Mutating a helical minibinder against an Algoriphagus redoxin domain-containing protein

The target was a redoxin domain-containing protein from Algoriphagus, possibly a single domain of it: MKSLSSYLLLVVILLSSCSDHPTTITFPDGLEEIQLGSNSESLCLDCPNKLVGYIDLSQRNPYFMKVNPDLWRDLHDNYPELEVIWVFAGENDKMNKQKLVEFLIEFDYPFSVLYDRQNSFFEHNKLVNVSFENIWIQSYFVRGEDIILSAEPGISELFQEQLDDFLELE

The starting design was a 78-residue minibinder: SLEEEAEEVFEEAREYLDDTEQLEEFEEIEEADDETAAQDAYELLNDDAFEFDDEEELIELIKILQRLIYLFKKQRRQ

Backbone model:
């Protein structure tokens, strides 16, 4: 008669594990900065206000970034106080480092990016590889080294609310 | 209502998948509740192994599912 209770306990344990989110973001050595043309400036990894995203290309494609390409341009042009930093690790048959660069240039992505050849950013920051709820895209609004809010740039309306909240909390 | 709007967007996603002949790939997801199904479908579309014929079609599917997930998240916050 414990099968139902055991199942409920297991679900609670899994939910508790899934709710363990990183609290800080820092940048380990060995990340390669890639500038995408003459208008991309060097990234400021120690700037106070950052949007930091992570994609492991061996697990996920980056096509969500093309859903609203104007979002990135808007951040670049209208939010100079926000440093936008995307970290890409790994590769797959359709998307390696060279194809990633071509992909970002195709929709005029305005920021430099970091390539994580050693795939060290994930473990360094204790990111969570969770396939359930709340982990759509590994991205965070960061102040100093502290994660303040999760960011969901794939959902434009929600992202704008999160951005506004982040900037007001300063 | 937000529930009715989410159901309409969910049917829009199914019609789009049927029109692009990809519905069968997603039929297994339909056994989950609607929010879980939308999240699983989104995970499938973003998987590096997902096969697609047209990048524009993939981007449109992502857009539809993002809207659907947003509606479910907004519904939860009420």
């Amino acid at each position: 008669m414990k099968s139902l209770s055991s199942y409920l306990l297991l679900v609670v344990i899994l939910l508790s594990s899934c709710s363990d989110h990183p609290t800080t973001i820092t940048f380990p050595d060995g990340l390669e900065e890639i500038q995408l043309g003459s208008n991309s400036e060097s990234l400021c990894l120690d700037c106070p206000n950052k949007l930091v995203g992570y994609i492991d290309l061996s697990q996920r494609n980056p096509y969500f970034m093309k859903v609203n390409p104007d979002l990135w341009r808007d951040l670049h042009d209208n939010y100079p106080e926000l440093e936008v930093i995307w970290v890409f690790a790994g590769e797959n048959d359709k998307m390696n480092k060279q194809k990633l660069v071509e992909f970002l240039i195709e929709f005029d992505y305005p920021f430099s990016v970091l390539y994580d050849r050693q795939n060290s950013f994930f473990e360094h920051n204790k990111l969570v590889n969770v396939s359930f709820e709340n982990i759509w895209i590994q991205s965070y609004f960061v102040r100093g080294e502290d994660i303040i809010l999760s960011a969901e740039p794939g959902i434009s309306e929600l992202f704008q609310e999160q951005l506004d909240d982040f900037l007001e909390l300063e | 209502s937000l529930e009715e709007e989410a159901e309409e967007v969910f049917e829009e996603a199914r019609e789009y998948l049927d029109d692009t002949e990809q519905l069968e790939e997603f039929e297994e997801i339909e056994e989950a509740d609607d929010e879980t199904a939308a999240q699983d479908a989104y995970e499938l579309l973003n998987d590096d192994a997902f096969e697609f014929d047209d990048e524009e079609e993939l981007i449109e599917l992502i857009k539809i599912l993002q809207r659907l997930i947003y509606l479910f998240k907004k519904q939860r916050r009420q």

The site combined helical target residues, including Tyr63, Phe64, Lys66, Val67 and Glu157, Leu158 and Glu161, with loops bearing Gln59 to Pro62, Lys94, Asn134 to Ile137, Gly154 and Ile155. The binder's third helix lay along the loops around target Arg60 and Trp136, and its fourth ran from target Tyr63 toward Leu158. All structures and changes in binding were computed, not measured. Each variant was built on and compared with the running best, initially the starting design.

Arginine in place of the binder's Glu55 was predicted to weaken binding. The glutamate had rested against target Tyr63 and formed a salt bridge with Lys66, while also lying near the like-charged Glu106. Arginine would bring a positive charge up to that lysine, a possible cause, but the variant could not be placed reliably on the target.

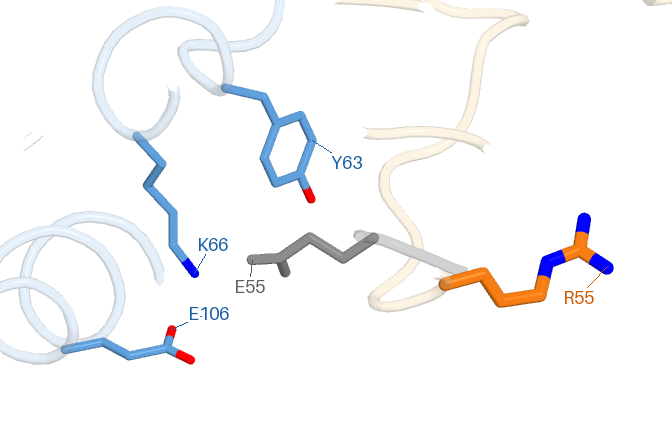
Arginine at binder position 55, laid onto the earlier pose near target Tyr63, Lys66 and Glu106, with the old side chain gray, the new one orange and target residues blue. Each close-up shows one of several predicted models, with close polar atoms joined by dashes; the text goes by what most predictions agree on, which may be fewer bonds.

With arginine in place of Ile59 and leucine in place of Lys73, the binder was predicted to bind far worse. Ile59 had lain against target Lys66 and Val67, whereas Lys73 only grazed Asn134. No dependable complex emerged. Putting a positive charge beside a lysine and a valine seemed the likelier problem, though the pair could not be separated here.

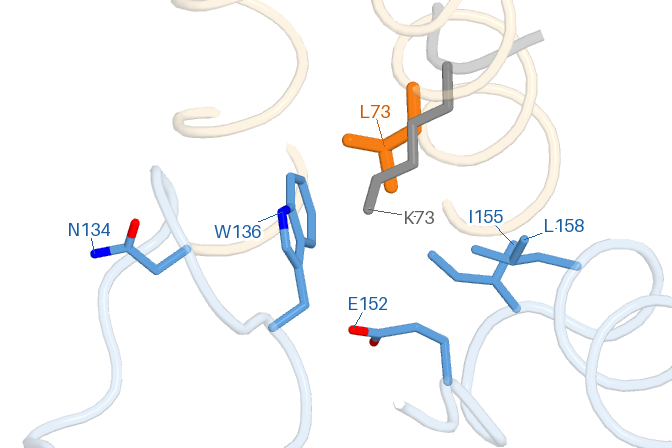
Leucine in place of binder Lys73, with target Asn134, Trp136, Glu152, Ile155 and Leu158.

Leucine in place of Phe50 was expected to hurt. The phenylalanine had hydrogen-bonded to target Lys94 through its backbone, which leucine could in principle do too. With the variant's position on the target uncertain, the contacts did not explain the loss.

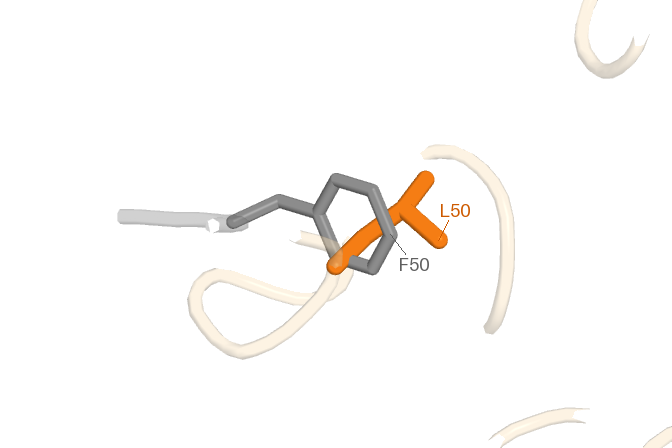
Leucine in place of binder Phe50, with no target residue near enough to draw.

Valine in place of Glu43, together with asparagine in place of Glu55, sharply reduced predicted binding. The mutations removed the binder's salt bridges to target Arg60 and Lys66, and both new side chains had less reach. The docking was unreliable, and neither mutation could be blamed individually.

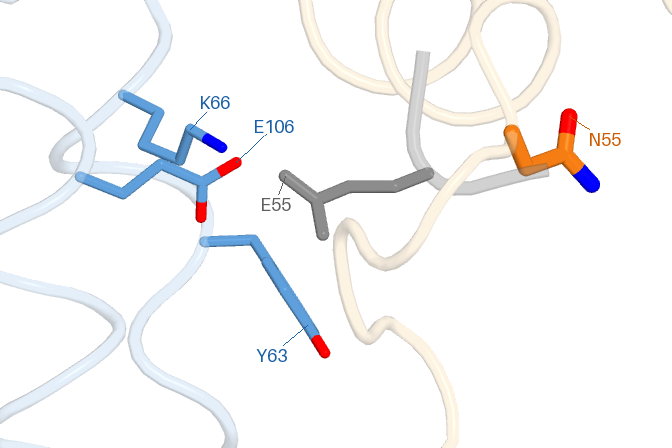
Asparagine at binder position 55, laid onto the earlier pose beside target Tyr63, Lys66 and Glu106.

Serine in place of Asp47 left predicted binding essentially unchanged. The aspartate had only brushed target Gln59 and Asn61, and the serine made no lasting contact. Binder Phe52 also slipped off target Tyr63 at no evident cost. The starting design remained the running best.

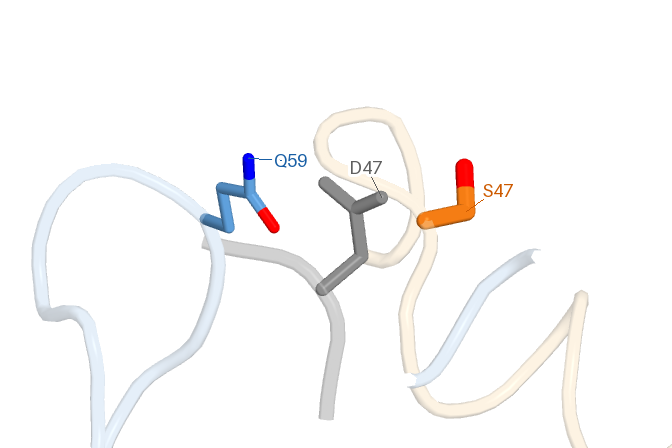
Serine in place of binder Asp47, near target Gln59.

A variant with tryptophan in place of Glu43 and aspartate in place of Glu51 was expected to be a weaker binder. It exchanged the partner of target Arg60 for a bulky ring and shortened an acid that had just reached target Lys94. Either could have mattered, and no trustworthy model of the complex was available to distinguish them.

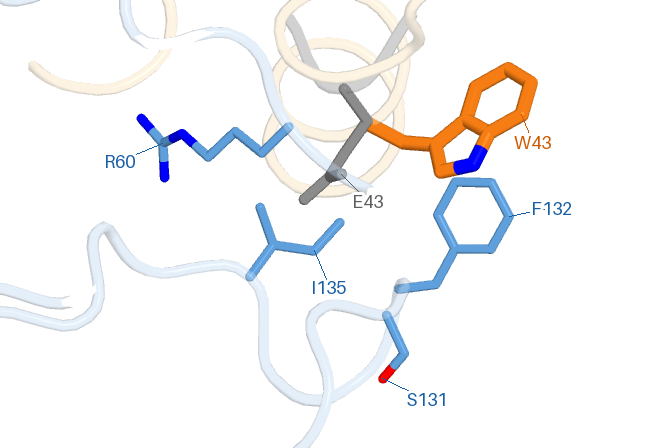
Tryptophan in place of binder Glu43, with target Arg60, Ser131, Phe132 and Ile135.

Lysines in place of Leu45 and Phe52 were predicted to weaken binding greatly. Leu45 had made a backbone hydrogen bond to target Asn61, and Phe52, in a binder loop, had leaned on Tyr63. The variant found no convincing position. Replacing hydrophobic side chains with positive ones near target Arg60 and Lys94 may have been unfavorable, or may have disturbed the binder's own packing.

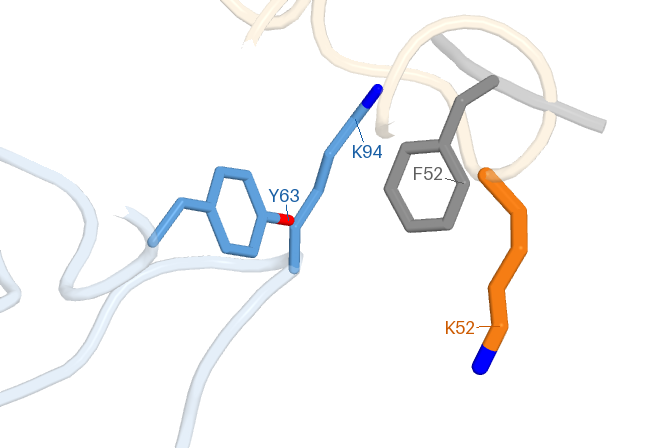
Lysine in place of binder Phe52, with target Tyr63 and Lys94.

Phenylalanine in place of Tyr70 was predicted to bind worse. The tyrosine had nestled against target Ile155, Glu157 and Leu158. Since only the hydroxyl was removed, the result suggested that a polar tip suited this partly acidic patch, although the variant's placement was too uncertain to confirm it.

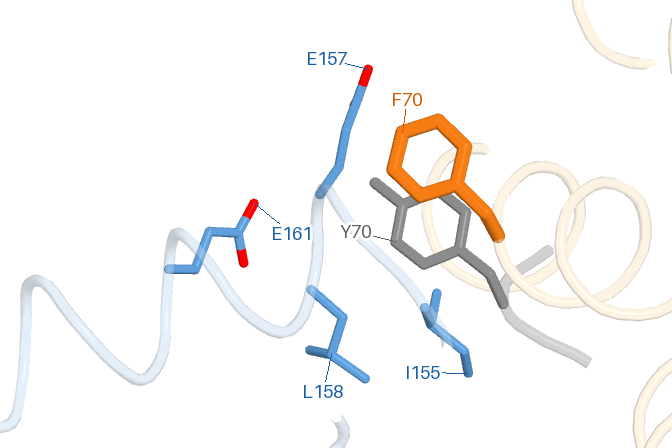
Phenylalanine in place of binder Tyr70, with target Ile155, Glu157, Leu158 and Glu161.

Isoleucine in place of Gln39, combined with glutamine in place of Glu55, was predicted to strengthen binding greatly. Gln39 had hardly reached target Glu133, whereas Ile39 made a hydrophobic contact with Ile135. Gln55 gave up the salt bridge to target Lys66 but stayed against Tyr63 and hydrogen-bonded to it. Glutamine keeps the length of glutamate, unlike asparagine or arginine, and its neutrality may have relieved repulsion from target Glu106.

The third helix also resettled. Binder Tyr42 met target Phe64, and the Asn46 side chain bonded to the backbone of Asn61 and Phe64, while some backbone hydrogen bonds from binder Leu45, Asn46 and Asp48 were lost. Neither mutation was tested alone, so the credit belonged to the pair. This variant became the running best.

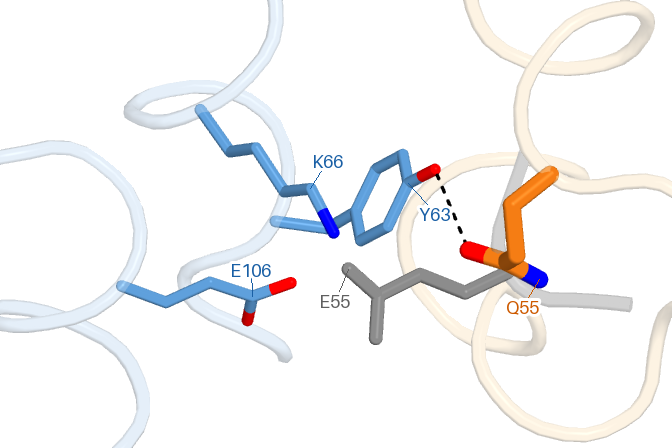
Glutamine in place of binder Glu55, with target Tyr63, Lys66 and Glu106.

On this background, leucine in place of Phe50 was expected to hurt badly. The ring now sat among target Asn61, Tyr63, Met95 and Phe103, and of these leucine reached only Tyr63. Binder Tyr42 lost target Phe64 and Asn46 lost a hydrogen bond to Asn61, while a new salt bridge from binder Asp48 to Lys94 did not compensate. The pocket apparently needed the breadth of an aromatic ring, consistent with the earlier loss from this mutation.

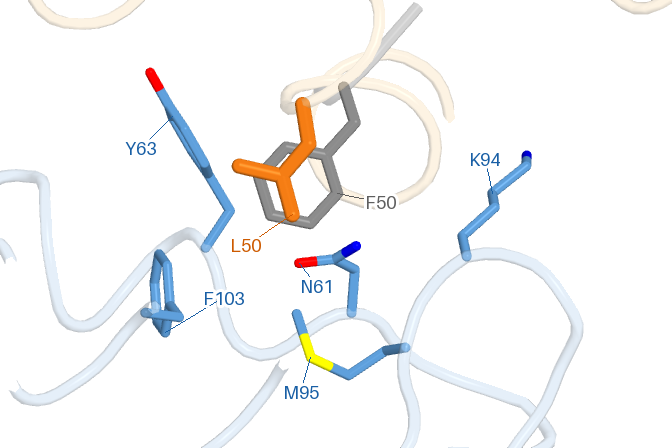
Leucine in place of binder Phe50, with target Asn61, Tyr63, Lys94, Met95 and Phe103.

Predicted binding improved with glutamine in place of Glu43. The glutamate had formed a salt bridge with target Arg60 and touched Trp136. Glutamine lay against both without the charge pairing, and the backbone of binder Ile39 gained a hydrogen bond to Trp136. A neutral side chain of the same length may have sat more easily beside the indole, a fit that valine and tryptophan would not have reproduced. The mutation was carried into the running best.

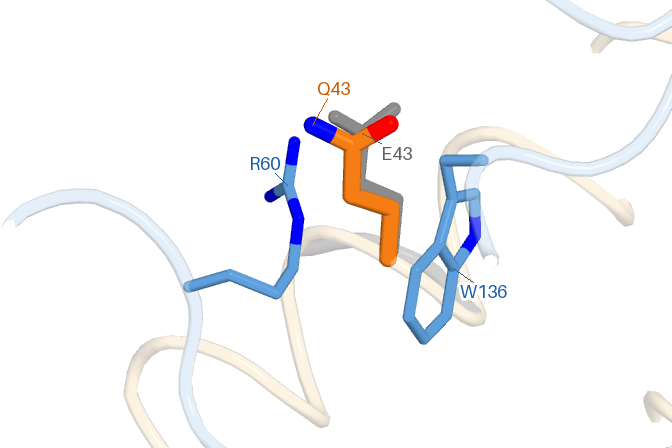
Glutamine in place of binder Glu43, with target Arg60 and Trp136.

Isoleucine in place of Val9, along with glutamate in place of Gln66, was predicted to bind worse. Neither residue at binder position 9 had any lasting contact with the target. At position 66, the hydrogen bond to the backbone of target Gly154 gave way to bonds with Asn68 and Ser156. Binder Tyr42 picked up Gly154, but Ile39 lost its bond to Trp136 and Lys73 left Ile135.

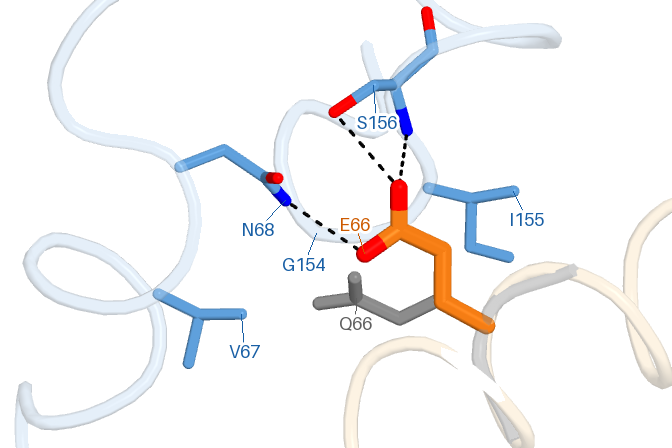
Glutamate in place of binder Gln66 in the double mutant, with target Val67, Asn68, Gly154, Ile155 and Ser156.

Glutamate in place of Gln66 on its own also reduced predicted binding. The same contacts changed, so the Val9 mutation was not needed to explain the preceding loss. A glutamine amide can donate a hydrogen bond to a backbone carbonyl, and a charged glutamate cannot. That probably cost the link to target Gly154, and the replacement bonds seemed a poor exchange.

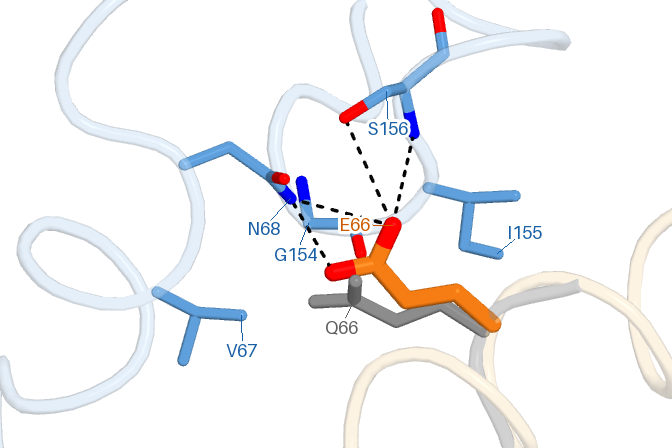
Glutamate alone in place of binder Gln66, with target Val67, Asn68, Gly154, Ile155 and Ser156.

Methionine in place of Glu5 was expected to give a weaker binder. This position in the first helix stayed clear of the target before and after. The bond from binder Ile39 to target Trp136 disappeared, but no direct contact accounted for the effect.

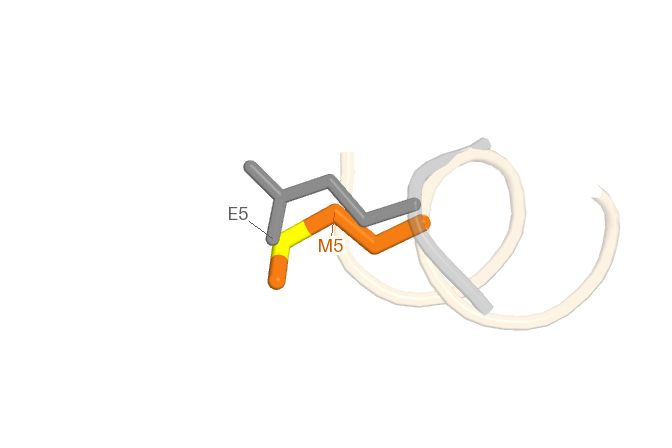
Methionine in place of binder Glu5, with no target residue close enough to draw.

Aspartate in place of Glu51, now as a single mutation, was predicted to weaken binding greatly. In the running best, Glu51 lay against target Lys94 and formed a salt bridge with it. Aspartate keeps the charge but is one methylene shorter and less favorable in a helix. Either property could have contributed, here and in the earlier double mutant, but the variant could not be docked with any certainty.

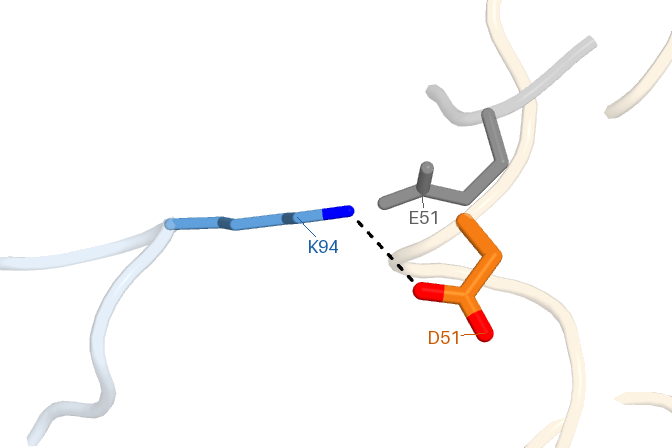
Aspartate in place of binder Glu51, with target Lys94.

Leucine in place of Lys73 alone made little difference to predicted binding. The lysine had rested against target Ile135 and Leu158, while leucine only skimmed Ile155 and Leu158. Binder Ile39 also lost its bond to Trp136, and Tyr42 its contact with Phe64. This tolerance pointed to Arg59 as the cause of the earlier paired loss, although the background had since changed. The mutation was not kept.

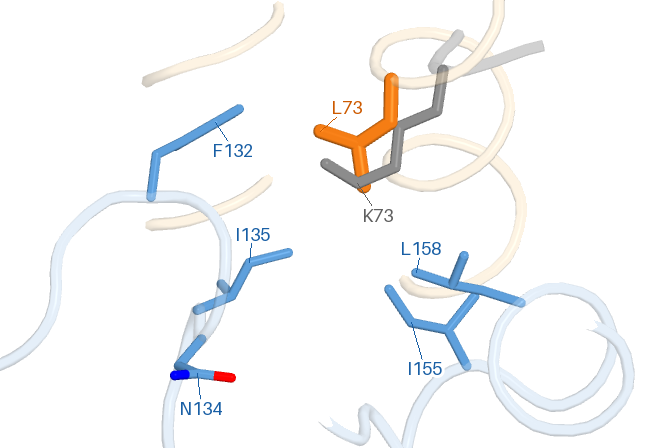
Leucine in place of binder Lys73, with target Phe132, Asn134, Ile135, Ile155 and Leu158.

Tyrosine in place of the binder's Lys63 was predicted to bind far worse. The lysine had touched target Val67, presumably through its flexible carbon chain. A rigid ring may have crowded that spot, though the lack of a reliable complex left this a guess.

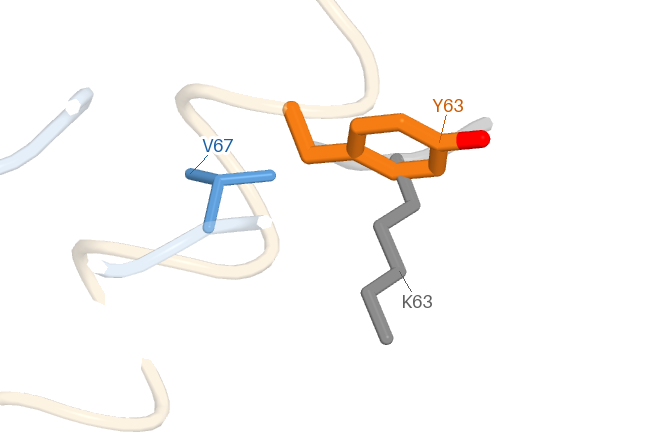
Tyrosine in place of binder Lys63, with target Val67.

The best design overall carried isoleucine in place of Gln39 and glutamines in place of Glu43 and Glu55. It was predicted to bind far better than the start, with a confidently modelled interface: SLEEEAEEVFEEAREYLDDTEQLEEFEEIEEADDETAAIDAYQLLNDDAFEFDDQEELIELIKILQRLIYLFKKQRRQ

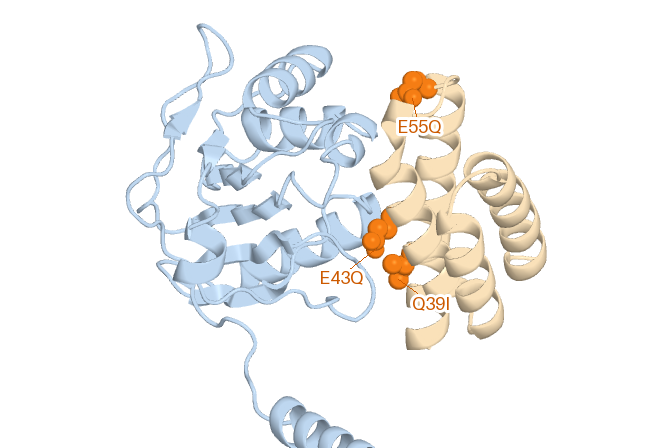
The final complex, with the target pale blue, the binder pale orange and the side chains that differ from the start shown as orange spheres.

For this target, the predictions favored an aromatic ring at binder position 50, in the pocket formed by target Asn61, Tyr63, Met95 and Phe103, and a full-length glutamate at 51 to reach Lys94. They favored glutamine at 43 beside target Arg60 and Trp136, and at 66 against the Gly154 backbone. Isoleucine at 39 against target Ile135 and glutamine at 55 against Tyr63 were favored as a pair. Tyrosine was preferred at 70, where it hydrogen-bonded to target Glu161 in the final model. That model also relied on binder Tyr42 and Asn46 near target Phe64 and Trp136, on Leu58, Ile59 and Ile62 over the Tyr63 and Val67 patch, and on salt bridges from Asp47 to Arg60 and Arg77 to Glu161, though most of these were never tested alone.

The predictions argued against leucine at 50, aspartate at 51, arginine at 55, tyrosine at 63, glutamate at 66, phenylalanine at 70 and, for unclear reasons, methionine at 5. With less certainty, they disfavored positive charges at 45, 52 and 59, valine or tryptophan at 43, and asparagine at 55. Overall, they favored close-fitting hydrophobic contacts and well-placed neutral amides, with salt bridges worth keeping at some positions and dispensable at others.